# An antibody Fv against a DUF695 protein

The target was a DUF695 domain-containing protein from Sphingomonadaceae: MGFFDWFKRRVQPPAEAAPPPAPEVLEPDTPWRVGCGDDDVWMIDPEGVRRSVALADLFAIAIEASDTGTAGLDVWWLFYGEDEDLAFSAPLGAAGQAAMVARLSTLPGFRHDRLAEATESSDVDTFVLWQRPFD

The starting Fv, its heavy chain (HC) and light chain (LC) each numbered sequentially: VH: EVQLLQSGAELVRPGALVKLSCKASGFTFTRSRIHWVKQRPEQGLEWFGWILPRNGKTIYDPKFQGKASITADTSSNTAYLQLSSLTSEDTAVYYCAGQGNFLGGTDYWGQGTSVTVSS VL: DVLMTQTPLSLPVSLGDQASISCRSSQSLLQEPGLNFFEWYLQKPGQSPKLLIYKISRRYSGVPDRFSGSGSGTDFTLKISRVEAEDLGVYYCFQGMENPATFGGGTKLEIK

In silico complex, binder last:
Amino acid sequence: MGFFDWFKRRVQPPAEAAPPPAPEVLEPDTPWRVGCGDDDVWMIDPEGVRRSVALADLFAIAIEASDTGTAGLDVWWLFYGEDEDLAFSAPLGAAGQAAMVARLSTLPGFRHDRLAEATESSDVDTFVLWQRPFD
Amino acid sequence: EVQLLQSGAELVRPGALVKLSCKASGFTFTRSRIHWVKQRPEQGLEWFGWILPRNGKTIYDPKFQGKASITADTSSNTAYLQLSSLTSEDTAVYYCAGQGNFLGGTDYWGQGTSVTVSS
Amino acid sequence: DVLMTQTPLSLPVSLGDQASISCRSSQSLLQEPGLNFFEWYLQKPGQSPKLLIYKISRRYSGVPDRFSGSGSGTDFTLKISRVEAEDLGVYYCFQGMENPATFGGGTKLEIK
Repeated sequence: MGFFDWFKRRVQPPAEAAPPPAPEVLEPDTPWRVGCGDDDVWMIDPEGVRRSVALADLFAIAIEASDTGTAGLDVWWLFYGEDEDLAFSAPLGAAGQAAMVARLSTLPGFRHDRLAEATESSDVDTFVLWQRPFD
Repeated sequence: EVQLLQSGAELVRPGALVKLSCKASGFTFTRSRIHWVKQRPEQGLEWFGWILPRNGKTIYDPKFQGKASITADTSSNTAYLQLSSLTSEDTAVYYCAGQGNFLGGTDYWGQGTSVTVSS
Repeated sequence: DVLMTQTPLSLPVSLGDQASISCRSSQSLLQEPGLNFFEWYLQKPGQSPKLLIYKISRRYSGVPDRFSGSGSGTDFTLKISRVEAEDLGVYYCFQGMENPATFGGGTKLEIK
């Protein structure tokens, strides 16, 4: 799984709070996939489970590099939704990442510099790329 | 700079009700989950629940859901813990603690409020 | 409820000693990115608890680098490379991954 060219880098509220599923093929053992449509950002895990969060409910986007994985750093996208809860995560490098990023980069205040830092870092850290402005 | 200031000690009778307060300053109250934690004399820490003041959402330890009520008033930046049907088991110090960052960790703690339940 | 068992309950040390505190959970704690709410706190006498370590291994701001946390699954460890006088007190592990959130029973670090 990788994000942003090189970048380099989940029951949530049941489906009743989510938009209709994106058109996709659900196959066992598929690679991680991510995307961002007009109204939501989503992922499909290798088990074929789809999770999403409406852009209207999106609270924050981060990339987390941790050493709790098996070999080297595990680098993950984190998407926080309603109530500031983690809605889902997806590994850096998931299929569809480039298109997702192109769409997310139109969010006001999206931190491209933080994204670059996340992809270049070799240290355990969490990089907040976007956070919904406070009222 | 960052402070959670809790209300003063309470001496109350069994069966009574008490409402403890926790006033926040120096950080954004609506962005912080506020936790409540009990510590009985010579004992460890016991978590009751938290509230997200922005929308009033609460999560409780099921064991305390009928005993404890957690609320917040965003106009005064104050969280509250109400304890009902008090018994000697409720004699303890009660802490509020703020999770000021959605990434985790309760990094700000109030000074604690001593509640003594005596017959 | 997830039971958090700390060992030892009391850890007498001389200043400058290395100290190691263990916390074992009664069930495996899920270590998903963004959901690893496992923390260590220090409560000094007469004070409220203070956050030392969050996300298993990350030192909170201002915490000296002689503190380190590690672990996965059911087994978690806090280490102090060189104990100083300000390190004395009761250490608690904490999990916020499963409701209810739970603390360990505490480990008292004290002078021998």

Nothing was measured at the bench; all structures and effects on binding were computed.

## CDR-L1, CDR-L2 and the region around target E64

The mutant LC Q31E/G34K ranked far worse than the starting design. LC Q31 had only grazed target T68, while the backbone of LC G34 had hydrogen-bonded to target E64. No reliable pose emerged, but lysine may have crowded a CDR-L1 position suited to glycine, which has no side chain.

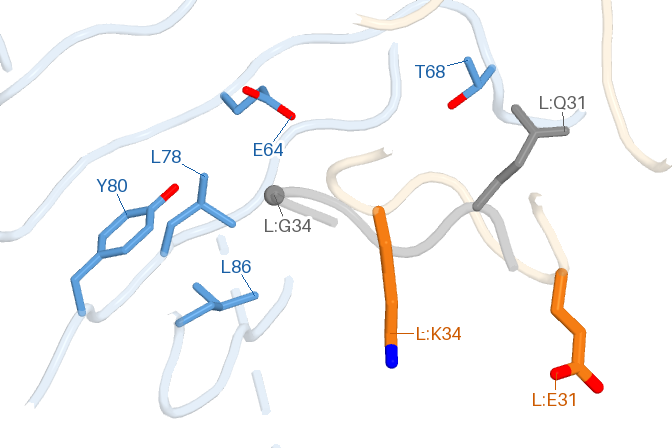
LC Q31E/G34K laid onto the earlier pose near target E64 and T68, with old side chains gray, new ones orange and target residues blue. Dashes in these pictures mark polar contacts in a single prediction; the discussion ignores those that don't recur across predictions.

HC R31Y with LC G34N/R58Y was also predicted to be very damaging. HC R31 had rested against target F134. LC R58, in CDR-L2, had formed a salt bridge with target E64 and a hydrogen bond with T126. Tyrosine could not supply that charge, and the glycine was again replaced, but without a credible pose the causes remained uncertain.

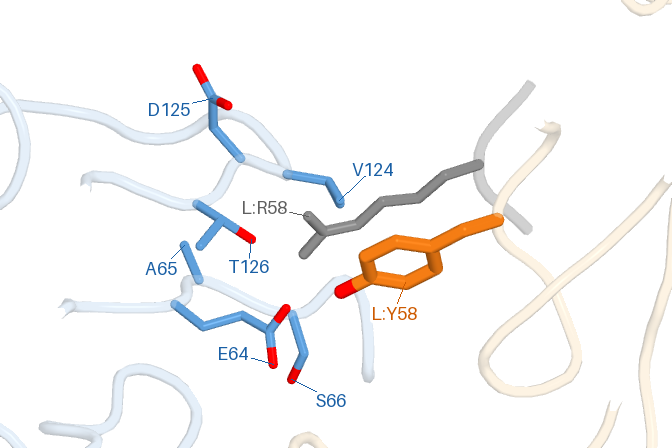
LC R58Y with target E64, V124, D125 and T126.

HC N55K with LC S57L/R58T was predicted to be tolerated, ranking about level. HC K55 lost asparagine's hydrogen bond to target D83, LC L57 just reached target V124, and LC T58 kept none of arginine's contacts. In a shifted pose, LC K55 hydrogen-bonded to target T126, while LC F37 and N99 met target W6 and F7, perhaps compensating. The starting design remained the current lead.

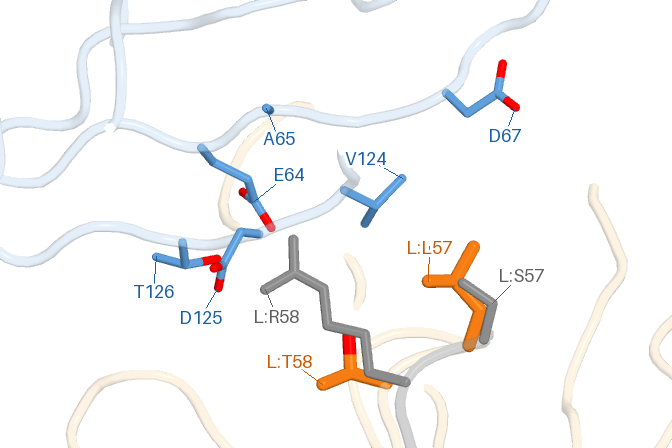
LC S57L/R58T with target E64, D67, V124 and T126.

Pairing HC L52W with LC P33N was expected to reduce affinity. In CDR-H2, leucine had covered target D83 and E84, whereas tryptophan met only E84. LC N33 kept proline's contact with target W76, reached W6 and hydrogen-bonded to S89. However, the pose moved and LC R58 lost its bonds to target E64 and T126, which may have outweighed the gains.

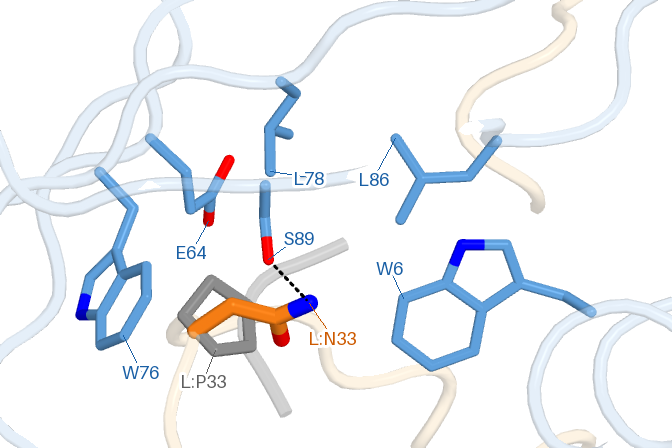
LC P33N with target W6, W76 and S89.

## CDR-H3, CDR-L1 and the target's strands

HC R31S/L103F with LC E98Q ranked better and became the current lead. In CDR-H3, HC L103 had lain against target T126 alone; in the adjusted pose, phenylalanine spread across A60, A62, Y80, T126 and V128. A broad, nonpolar ring plausibly suited this surface, where small alanines leave room. HC S31 still met target F134, and LC Q98 newly reached target F7, so the credit could not go to any single swap.

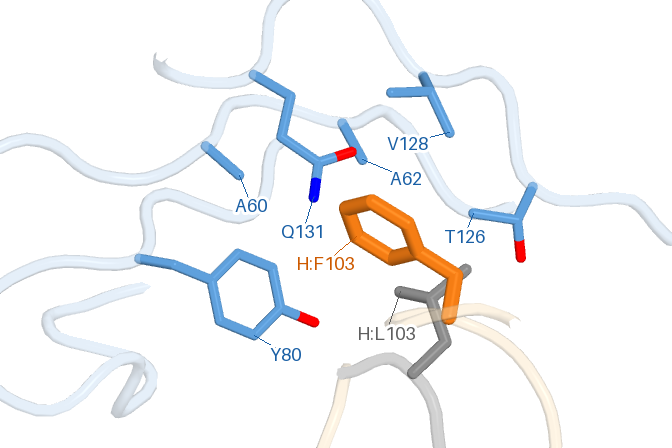
HC L103F with target A60, A62, Y80, T126 and V128.

LC P33M/G34A/A101V was computed to be strongly unfavorable against the new lead. LC P33 had sat on target W76, LC G34 had brushed target E64, L78, Y80 and L86, and LC A101 had made no lasting contact. No pose could be trusted. Replacing both rigid proline and flexible glycine may have reshaped CDR-L1.

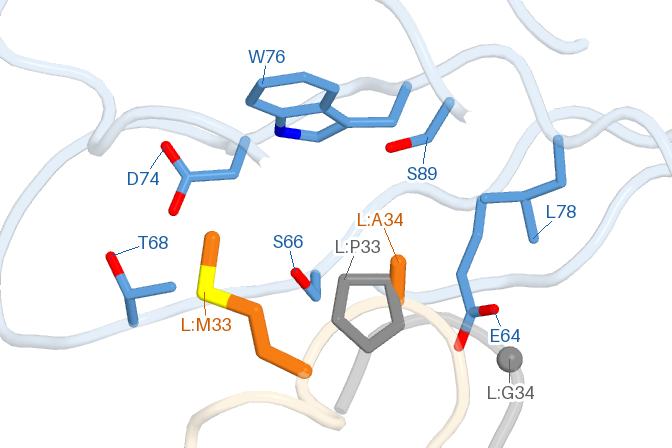
LC P33M/G34A with target E64, W76 and L78.

HC Q99R with LC L35N was expected to enhance affinity, and both swaps were carried forward. Neither glutamine nor arginine at HC 99 touched the target steadily, and LC N35 gave up most of leucine's packing on target L86. The pose shifted, though, and the backbone of LC G34 gained a hydrogen bond to target Y80. The benefit may thus have been indirect, through loop placement.

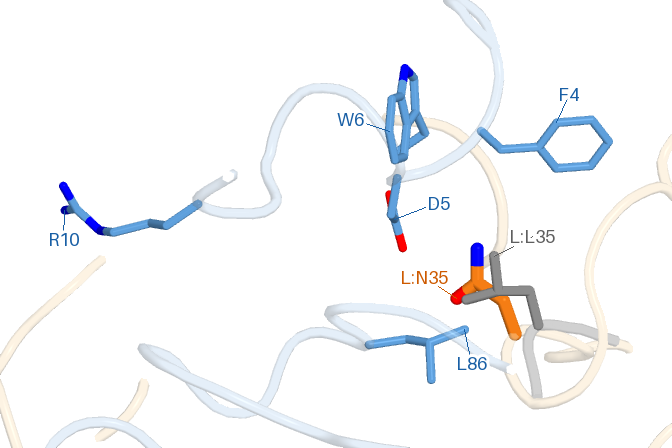
LC L35N with target W6 and L86.

The mutant HC F102I/F103V with LC L29F ranked worse than the current lead. HC I102 held target F59 and Y80 but lost E84, and HC V103 merely skimmed target T126 and V128. LC 29 stayed out of contact, and the bond from LC G34 to target Y80 disappeared. The smaller, branched side chains probably covered the strands less fully than the rings had.

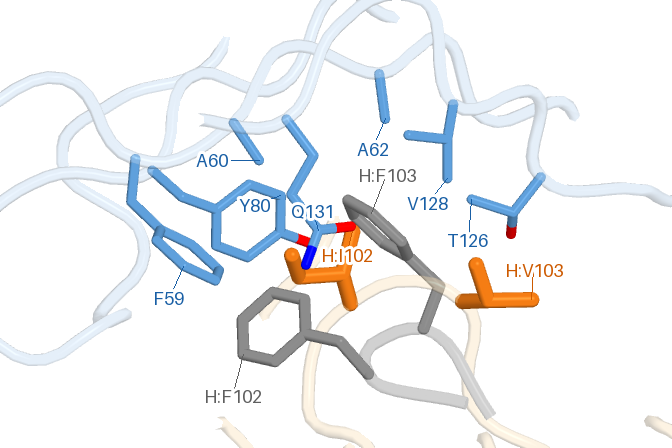
HC F102I/F103V, the old binder laid onto the new pose, with target F59, Y80, T126 and V128.

A large drop in affinity was predicted for HC F103I with LC L30A/P33W. LC L30 had not engaged the target, but the other swaps removed the ring lying across the strands and the proline on target W76. Either loss could have mattered; the mutant gave no dependable pose to examine.

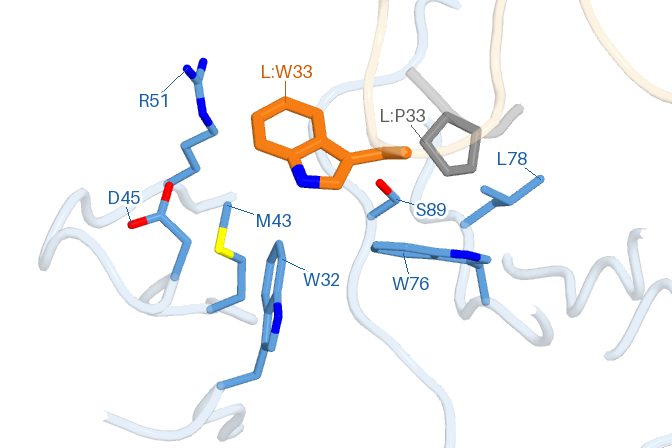
LC P33W with target W76, L78 and S89.

## The heavy-chain loops and target D83 to D85

HC S31R/R33H with LC L29N ranked far worse. Back at HC 31, arginine packed against target F59 and F134 and hydrogen-bonded to the backbone of R132, while LC 29 still made no steady contact. In CDR-H1, HC R33 had bonded to the backbone of target D83 and formed a salt bridge with D85; in the shifted pose, histidine only grazed E84. Being shorter and mostly neutral, it was probably a poor partner for this acidic stretch.

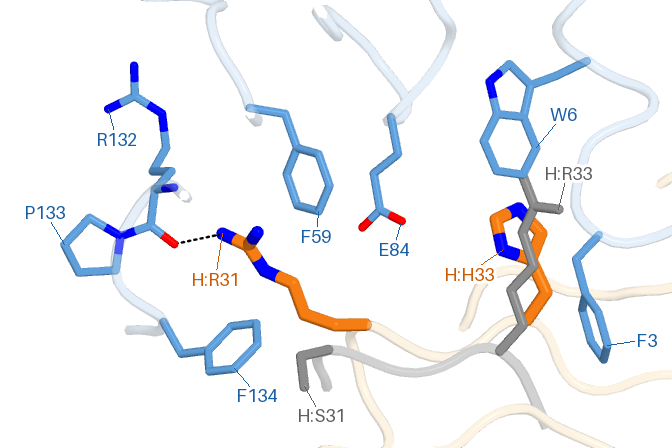
HC S31R/R33H with target F59, E84, R132 and F134.

HC N55A/F103Y with LC N35L was computed to be highly unfavorable. HC A55 lost the hydrogen bond to target D83. HC Y103 retained target T126 and V128 but lost A60, A62, Y80 and Q131, suggesting that its hydroxyl fitted poorly. LC L35 regained target L86, yet the pose moved, breaking the bond from LC G34 to target Y80 and the salt bridge from HC R54 to target E84.

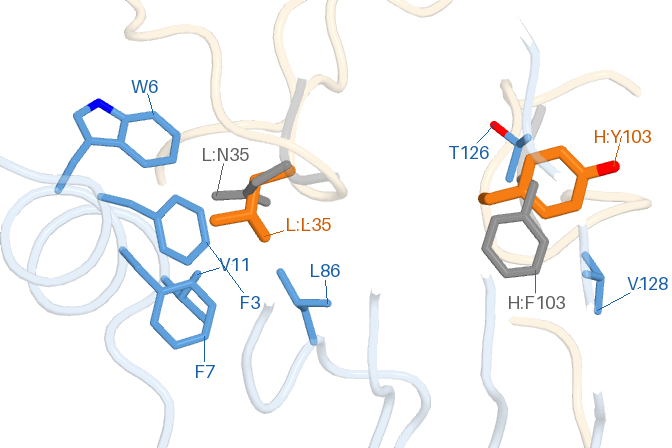
HC F103Y and LC N35L with target L86, T126 and V128.

The pair HC R33H/F102L was predicted to be damaging. As the pose shifted, HC H33 met target G2 and E84 instead of D83 and D85. HC L102 kept target F59 but let go of Y80 and E84. Both the lost charge and the lost ring could have contributed.

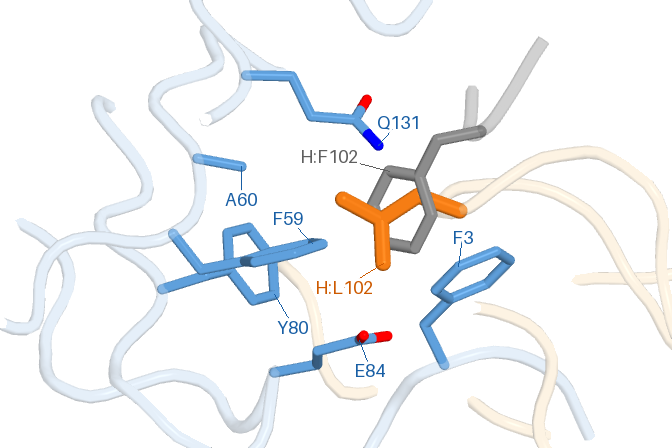
HC F102L with target F59, Y80 and E84.

## CDR-L1 beside target L86 and W76

LC L30P/E32V/F37I was predicted to be advantageous and took over as the current lead. LC 30 and 37 had no steady target contact before or after. LC V32 gave up glutamate's salt bridge to target R51 and most of its packing on L86, while HC K57 gained a salt bridge to target D85. These contacts did not clearly explain the gain, though proline may have stiffened the loop.

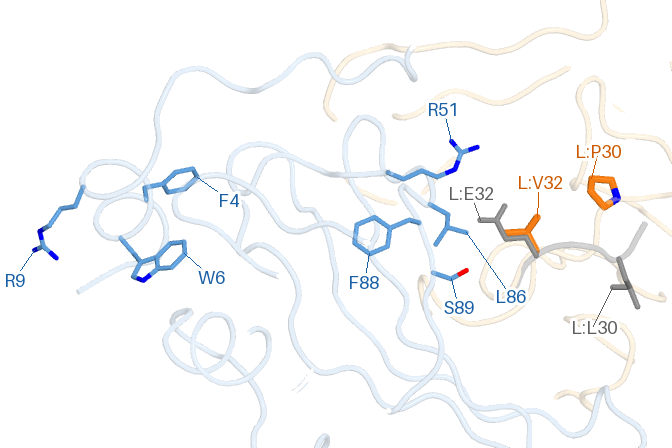
LC L30P/E32V with target R51 and L86.

HC S31A with LC P33S/S57M ranked far worse than that lead. HC A31 met target F134 where serine had met F59, LC S33 still touched target W76, and LC M57 settled against target D67 and V124. The pose shifted, and the backbone of LC G34 bonded to target E64. Little here accounted for so large a drop, although losing proline may have loosened CDR-L1.

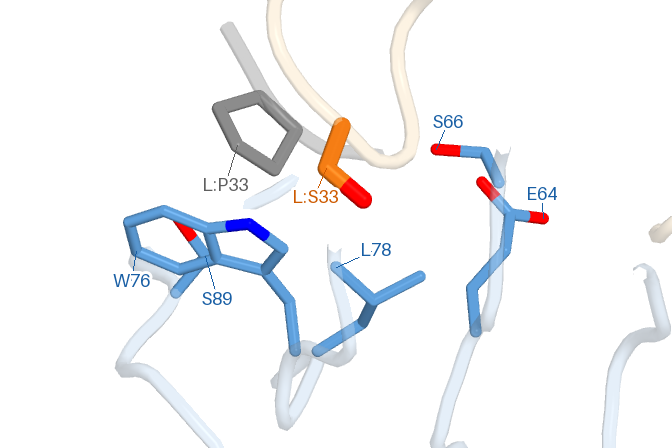
LC P33S with target E64, W76 and L78.

## The whole interface

The best design carried HC R31S/Q99R/L103F and LC L30P/E32V/L35N/F37I/E98Q. It ranked far better than the start, with a confidently modelled interface.

Its sequence was: VH: EVQLLQSGAELVRPGALVKLSCKASGFTFTSSRIHWVKQRPEQGLEWFGWILPRNGKTIYDPKFQGKASITADTSSNTAYLQLSSLTSEDTAVYYCAGRGNFFGGTDYWGQGTSVTVSS VL: DVLMTQTPLSLPVSLGDQASISCRSSQSLPQVPGNNIFEWYLQKPGQSPKLLIYKISRRYSGVPDRFSGSGSGTDFTLKISRVEAEDLGVYYCFQGMQNPATFGGGTKLEIK

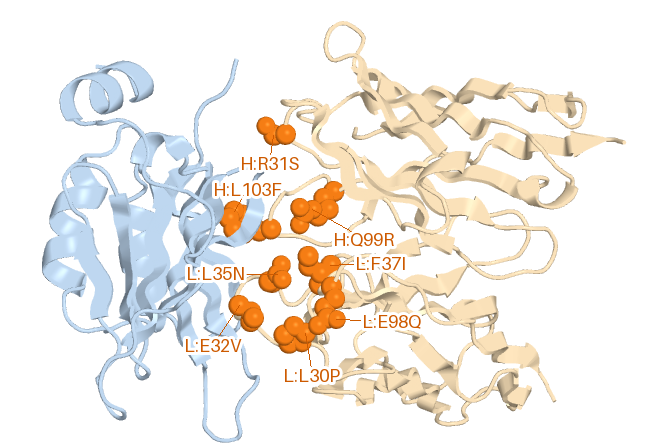
The final complex, with the target pale blue, the binder pale orange and side chains differing from the start as orange spheres.

Although no swap was tested alone, the predictions favored phenylalanine at both HC 102 and 103, covering target F59, A60, A62, Y80, T126 and V128. Every mutant that traded either ring for an aliphatic side chain, or put tyrosine at HC 103, ranked worse.

They also favored positive charge facing the target's acidic residues: HC R33, R54 and K57 against D83 to D85, and LC K55 and R58 against E64. HC N55 added a hydrogen bond to target D83, though it and LC R58 were replaced in one mutant without a net penalty.

In CDR-L1, the predictions favored LC P33 on target W76 and LC G34 with its backbone bonded to target Y80. Every mutant altering either one ranked worse, even when it added contacts. The changes to avoid, by these predictions, were replacing that proline or glycine, giving up either CDR-H3 phenylalanine, and putting histidine at HC 33.